# Substitutions in a minibinder against bacterial acetaldehyde dehydrogenase

The target is a bacterial acetaldehyde dehydrogenase, or possibly one domain of it.

Target sequence: MGEVRATPAALALLKEIVADHGPVLFHQSGGCCDGSAPMCYPQGEFRIGESDVQLGEIAGMPVYISGPQYAVWKHTDLIIDAIPGLGGGQFSLDNGRPMRFLTRSEICERP

Starting binder sequence: GTTLIYAMAGPHYYYEMAIYPDGSAELAAKDYYNRVRMQVKLDANGNVTETRGSREDIRRAVREARDYDREYSPEFQRFIDALQ

Predicted structure:
């Protein structure tokens, strides 16, 4: 039910980032609408919190969300996309690139 | 050393914190509309070297992070101490 997927644009951006920085992970920033950002951090620098929950993987790279946000998102499919624009978080690896990651969401709750 | 990055989602803000190899540090908080509401930088001695955002936004974001911080309490305490 709650899955994490990536568009071709997101996979292309990810490939560039991995080529430049090595293995990464994503940390979903939360939010209820399009425009929330999955942050992209180097695995060697990011400290995974005890409350962080792994939602899945994109191209073998783990995707996390904080525990309190997981309760809100556990019934939602997350689609990691990439669009033109300046973006990313303060320390996210897409910061300063012509493309930025974007979360798209779909409600996955089915009877 | 290496840079250490921490992130946490609170009720109103998403937080990013970096601890740099020289001991300096940075905390930033965004709302859930992807707007940066505050940023605070510390030098290695714990002195504030930069703030961005209104005093109210900084106070609210720091208080929320303190109340919900379960992941990086000693590191986050540096910011609490510096902003008190």
């Amino acid at each position: 039910m709650g899955e994490v997927r990536a568009t071709p644009a997101a996979l292309a951006l990810l490939k560039e980032i991995v080529a430049d920085h090595g293995p990464v992970l994503f940390h979903q920033s939360g939010g209820c609408c399009d425009g929330s950002a999955p942050m992209c951090y180097p695995q060697g620098e990011f400290r995974i919190g005890e409350s962080d929950v792994q939602l899945g993987e994109i191209a073998g790279m783990p995707v996390y969300i904080s525990g309190p946000q997981y309760a809100v998102w556990k019934h939602t499919d997350l689609i990691i996309d990439a669009i033109p624009g300046l973006g990313g978080g303060q320390f996210s690896l897409d910061n300063g690139r012509p493309m930025r990651f974007l979360t798209r969401s779909e409600i996955c709750e089915r009877p | 050393g290496t840079t250490l990055i921490y992130a946490m989602a609170g009720p109103h803000y998403y937080y990013e914190m970096a601890i740099y190899p020289d001991g300096s540090a940075e905390l930033a908080a965004k709302d859930y509309y992807n707007r940066v509401r505050m940023q605070v930088k510390l030098d290695a001695n714990g002195n504030v070297t930069e703030t961005r955002g209104s005093r109210e936004d900084i106070r609210r974001a720091v208080r929320e992070a303190r109340d919900y911080d379960r992941e990086y309490s000693p590191e986050f305490q540096r910011f609490i101490d510096a902003l008190q």

All structures and changes in binding described here come from computation, not measurement.

## Trial 1: I5E, A28V and K30G

Binder I5, in the first strand, contacts target Y41, E45, F46 and F91 and forms backbone hydrogen bonds with E45 and R47. In the binder's third strand, A28 meets target Q90, and K30 grazes target M39 and G88. When introduced together, I5E, A28V and K30G are predicted to impair binding, so the starting design remains the parent for the next trial.

The binder shifts, with E5 forming a salt bridge to target R47 and V28 reaching target F91. Losing the isoleucine's aromatic contacts may outweigh these gains, although no substitution is isolated.

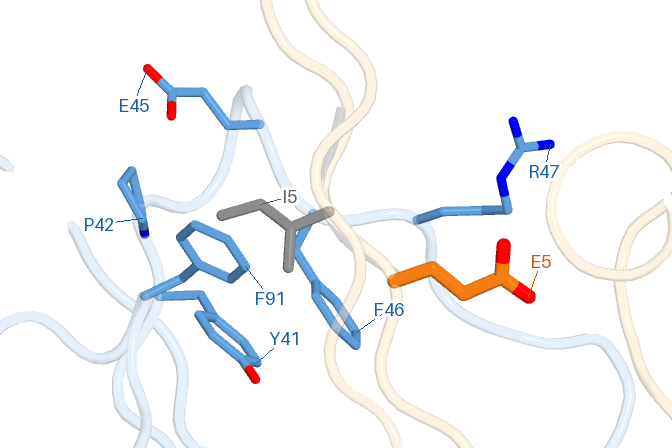
Binder I5E near target Y41, F46, R47 and F91, with the old side chain gray, the new one orange and target residues blue. These views use one predicted model apiece and draw its polar contacts as dashes; the discussion ignores those that don't recur across predictions.

## Trial 2: Y32E

Binder Y32 lies in a loop against target G30 and G31. Under Y32E, predicted affinity drops sharply, and the parent is kept. The variant cannot be placed reliably on the target. A flat ring may cover these glycines better than a carboxylate, at least in this parent.

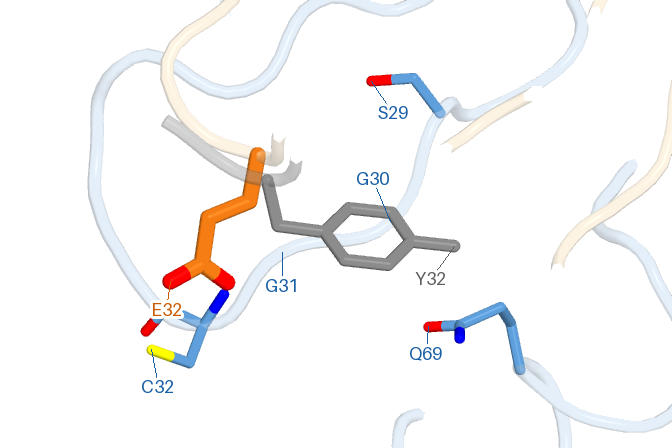
Binder Y32E, overlaid on the parent's pose, near target G30, G31 and C32.

## Trial 3: E16V

Binder E16, in the second strand, hydrogen-bonds to target Y41 and the backbone of Q90 and F91. With E16V, modelled binding weakens greatly, and the substitution is dropped. No dependable binding mode emerges, plausibly because a valine side chain can accept none of these bonds.

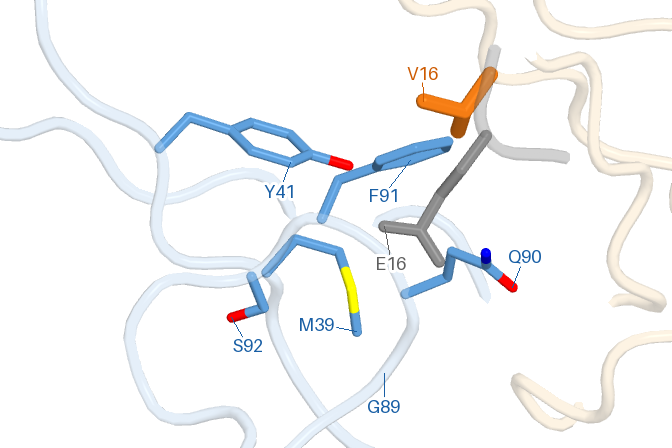
Binder E16V beside target Y41, Q90 and F91.

## Trial 4: E16D

E16D shortens the same binder side chain, which bridges target Y41 and the Q90–F91 backbone, while keeping its charge. With aspartate in place, the binder is expected to bind far more loosely, and E16 stays. The pose is again uncertain. Together, the two variants suggest that this site needs both the carboxylate and the reach of glutamate.

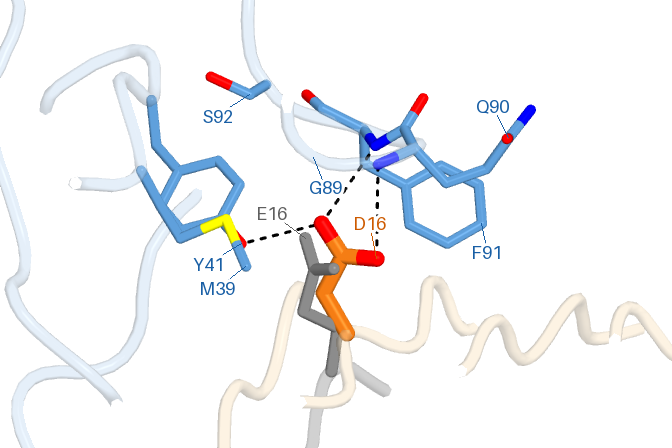
Binder E16D beside target Y41, Q90 and F91.

## Trial 5: Y6Q

Binder Y6, in the first strand, only brushes target F46 and R47. The computed affinity conferred by Y6Q falls far below that of the parent, which is retained. Q6 makes similarly marginal contact, while binder Y14 loses its hydrogen bond to target H27. Local contacts do not explain so large an effect; the tyrosine may support the binder's own fold.

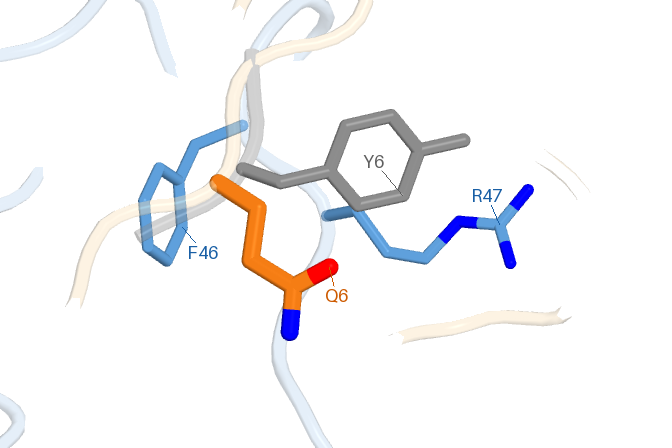
Binder Y6Q near target F46 and R47.

## Trial 6: L4Y

Binder L4, also in the first strand, rests against target R47. With L4Y, affinity is expected to decrease steeply, and the parent stands. The variant has no reliable pose, perhaps because a bulky ring fits poorly where the binder and target backbones pair.

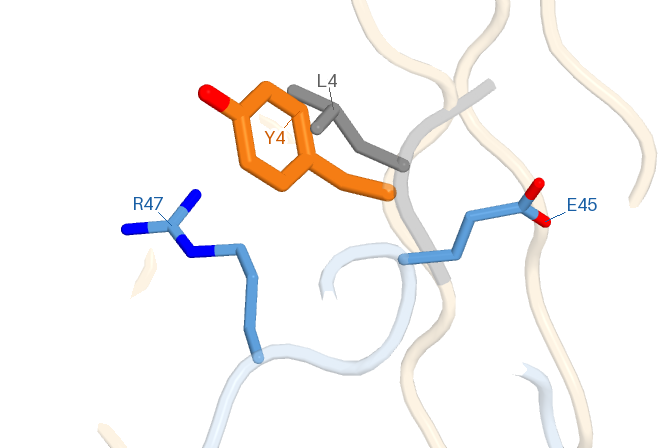
Binder L4Y near target E45 and R47.

## Trial 7: L4F, A9L and Y14R

Binder L4 touches target R47, and the binder's loop residue A9 touches target Q69. Binder Y14, in the second strand, hydrogen-bonds to target H27 and contacts S29 and M39. Introducing L4F, A9L and Y14R severely impairs predicted binding, and none is kept. The complex is too uncertain to interpret, and the three effects cannot be separated.

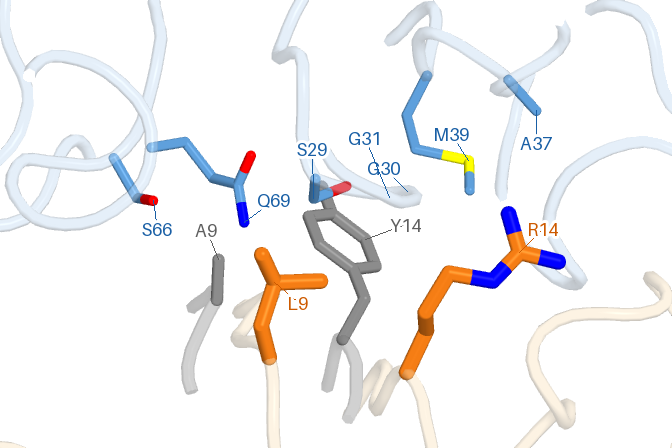
Binder Y14R and A9L near target S29, M39 and Q69.

## Trial 8: T3R, A7H and N34H

Binder A7, in the first strand, sits against target Y41 and F46. In the binder's loops, T3 skims target E45, and N34 skims target G35 and A37. Under T3R, A7H and N34H, computed affinity goes down, leaving the parent unchanged.

Binder R3 gains a salt bridge to target E45. Binder H7 hydrogen-bonds to target H27 and touches S29, while binder Y14 loses both partners. The histidine may therefore crowd its neighbour, though its effect is not tested alone.

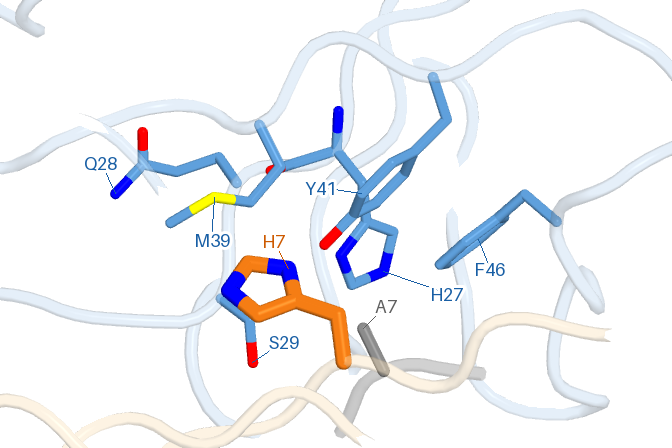
Binder A7H among target H27, S29, Y41 and F46.

## Trial 9: E26Q

Binder E26, in the third strand, hydrogen-bonds to target Q90 and lies against F91. With E26Q, predicted binding weakens, so glutamate is retained. Q26 keeps the contact with target F91 but loses the hydrogen bond, possibly because a neutral amide is a weaker acceptor than a carboxylate.

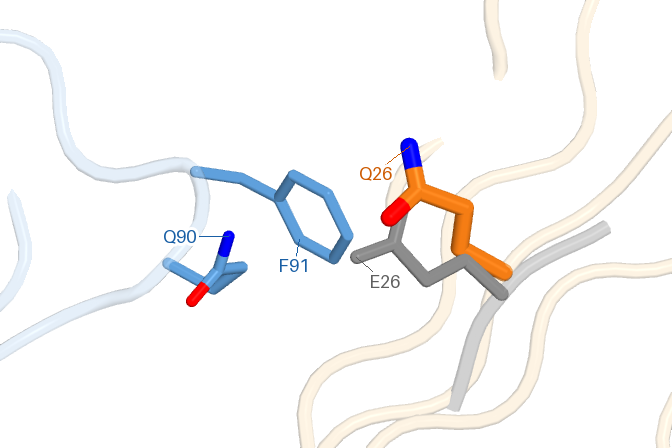
Binder E26Q beside target Q90 and F91.

## Trial 10: I5V

I5V removes one carbon from the binder side chain that contacts target Y41, E45, F46 and F91. Once valine is in place, the binder is predicted to bind much more loosely, and I5 stays. The backbone hydrogen bonds survive, but packing against target E45 and F91 is lost. Isoleucine's extra length appears necessary to fill this largely aromatic patch.

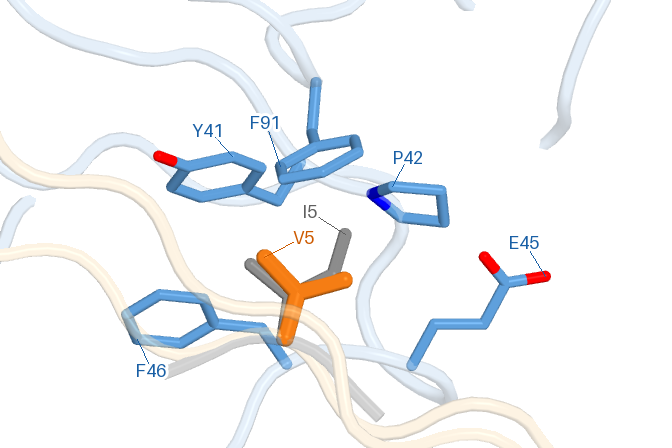
Binder I5V among target Y41, E45, F46 and F91.

## Trial 11: Y14D

Binder Y14 spans target H27, S29 and M39. The modelled affinity conferred by Y14D trails the parent's by a wide margin, and the variant is discarded. D14 makes only glancing contact and no hydrogen bond to target H27. Aspartate is probably too short here, and its charge may be costly to shield from water.

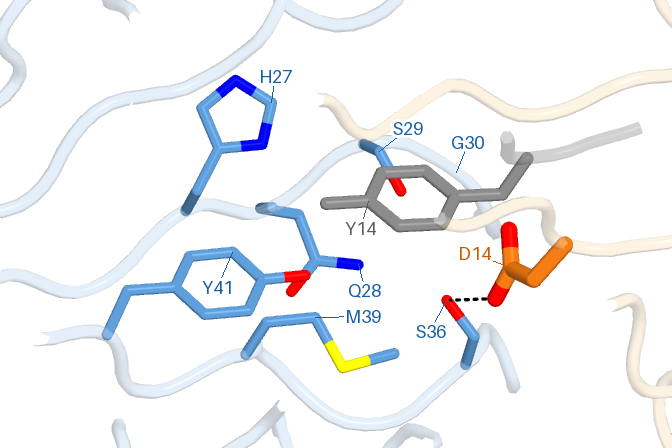
Binder Y14D near target H27, S29 and M39.

## Trial 12: L4S, Y14H and Y32E

Binder L4 contacts target R47, binder Y14 bonds to target H27, and binder Y32 covers target G30 and G31. With L4S, Y14H and Y32E, affinity is expected to increase, and this variant becomes the parent.

Each new binder residue forms hydrogen bonds: S4 with target R47, H14 with target S29 and the G30 backbone, and E32, backbone to backbone, with target C32. These may account for the gain, but this trial cannot apportion it. Y32E alone is strongly unfavorable in trial 2, so its effect either depends on its companions or is outweighed by them.

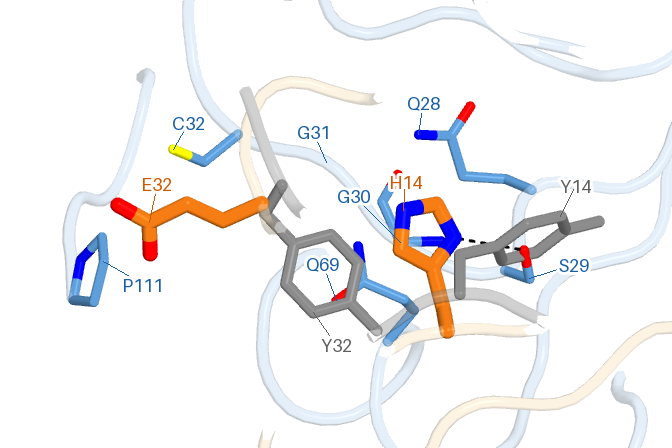
Binder Y14H and Y32E along target S29, G30, G31 and C32.

## Trial 13: A9L, Y68F and E71L

In this parent, binder A9 touches target P68, and the binder's loop residue E71 hydrogen-bonds to the side chain and backbone of target S51. Binder Y68, in the first helix, has no persistent target contact. When introduced together, A9L, Y68F and E71L impair computed binding and are not carried forward.

Binder L9 still meets target P68, but neither F68 nor L71 steadily engages the target. The lost bonds to target S51 are one plausible cause, although the other substitutions may contribute.

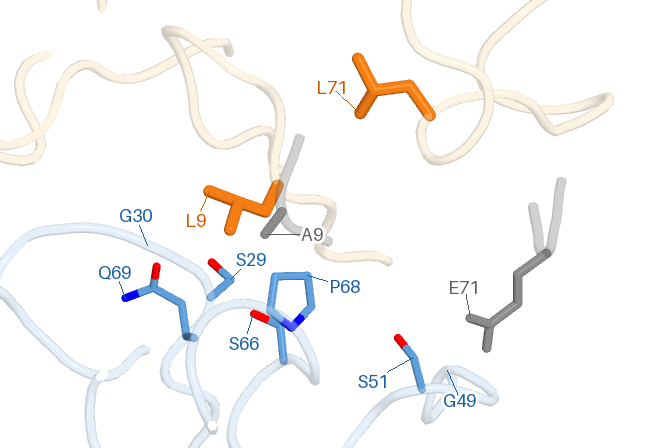
Binder A9L and E71L near target G49, S51, P68 and Q69.

## Trial 14: K30L

Binder K30 lies at the edge of contact with target S29, M39, G88 and G89. Under K30L, predicted affinity goes up, and the substitution joins the parent. L30 settles against target G89, while binder N34 gains contacts with target M39 and G88 and a hydrogen bond to the A37 backbone. Leucine likely suits this uncharged surface better than lysine and may let the neighbouring binder loop approach.

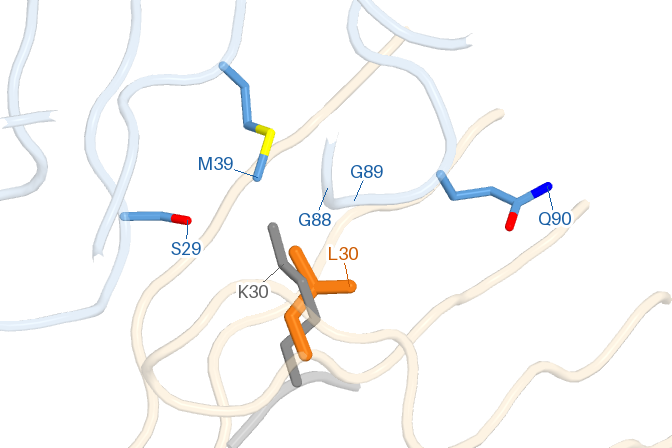
Binder K30L near target M39, G88 and G89.

## Trial 15: H14E

Binder H14 hydrogen-bonds to target S29 and the G30 backbone. With H14E, modelled binding weakens, and histidine is kept. E14 bonds to the backbone of target G30 and G31 but loses S29. As with Y14D, a carboxylate seems a poor replacement for a polar ring that can both pack and hydrogen-bond.

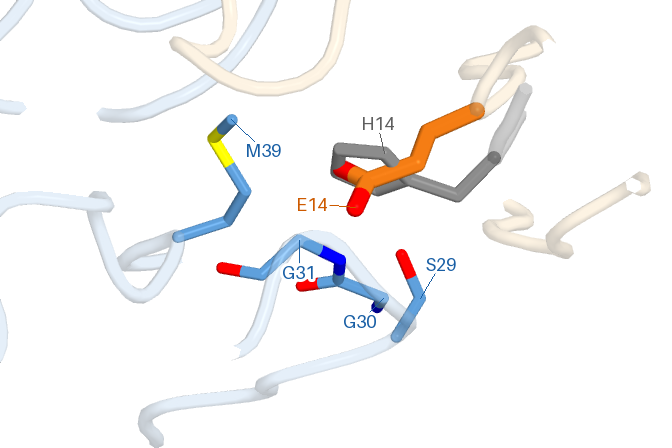
Binder H14E beside target S29, G30 and G31.

## Trial 16: A9L

Binder A9, which contacts target P68, is now changed alone. Once it carries A9L, the binder is predicted to bind more loosely, so alanine remains. L9 additionally reaches target Q69, but hydrogen bonds are lost between binder H14 and target G30 and between binder E71 and target S51. The larger side chain may disturb the fit elsewhere.

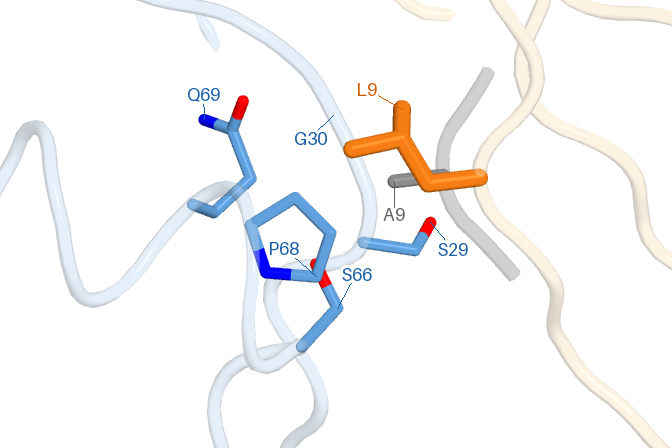
Binder A9L near target S66, P68 and Q69.

## Trial 17: V36T

Binder V36 sits in a loop against target G89. The predicted affinity conferred by V36T exceeds that of the parent, which the variant replaces. T36 contacts and hydrogen-bonds to target Q90. Threonine resembles valine in shape, so the added hydroxyl probably explains the gain, which comes despite binder E71 approaching the like-charged target E50.

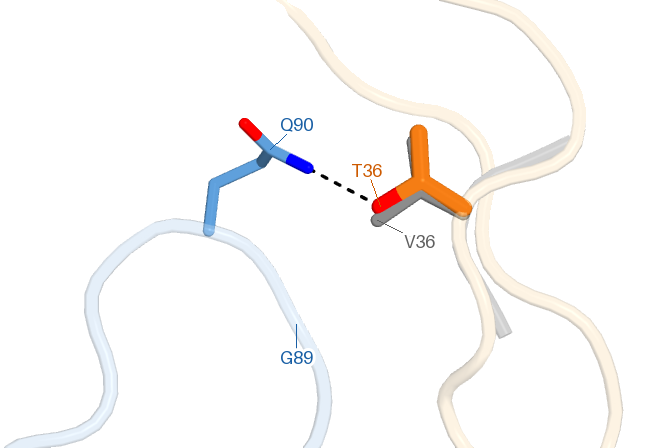
Binder V36T beside target G89 and Q90.

## Trial 18: S4L

Binder S4 touches and hydrogen-bonds to target R47, and S4L restores the starting residue. With this reversion, affinity is expected to decrease greatly, and serine is kept. L4 still touches target R47 but lacks the side-chain hydrogen bond, and binder I5 loses contact with target F91. This supports a contribution from L4S in trial 12.

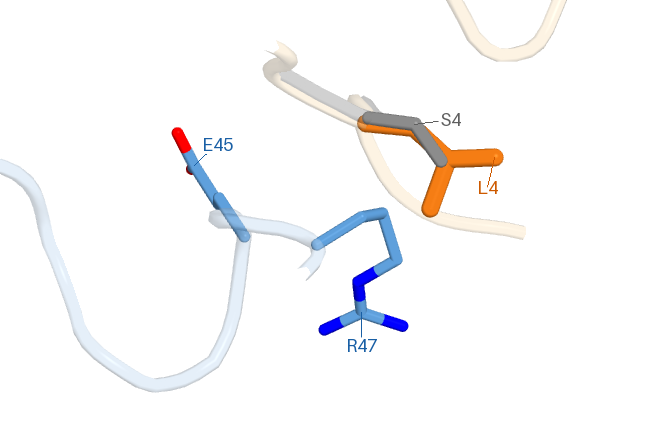
Binder S4L near target E45 and R47.

## The design carrying L4S, Y14H, K30L, Y32E and V36T

The best design overall comes from trial 17 and is predicted to bind far better than the starting binder.

Final binder sequence: GTTSIYAMAGPHYHYEMAIYPDGSAELAALDEYNRTRMQVKLDANGNVTETRGSREDIRRAVREARDYDREYSPEFQRFIDALQ

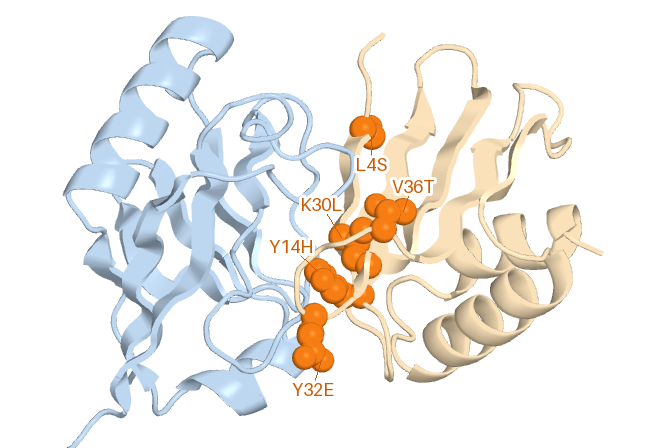
The whole final complex, with the target pale blue, the binder pale orange and side chains that differ from the start as orange spheres.

The predictions favor a binder whose first strand pairs with the backbone of target E45 and R47, with isoleucine at binder position 5 against target Y41, F46 and F91. They also favor glutamate at binder position 16, long enough to link target Y41 to the Q90–F91 backbone.

Around this core, the preferred binder residues are a small, polar serine at 4 for target R47, a polar ring such as histidine at 14 for target S29 and G30, a nonpolar leucine at 30 for target G89, and threonine at 36 for target Q90. Binder Y6 and E26 are also favored, although the bond from E26 to target Q90 is absent from the final model. The separate value of binder E32 and E71 remains unresolved.

In the binder, the predictions argue against shortening I5 or E16, placing large hydrophobic residues at 4, enlarging A9 to leucine, or putting an acidic side chain at 14.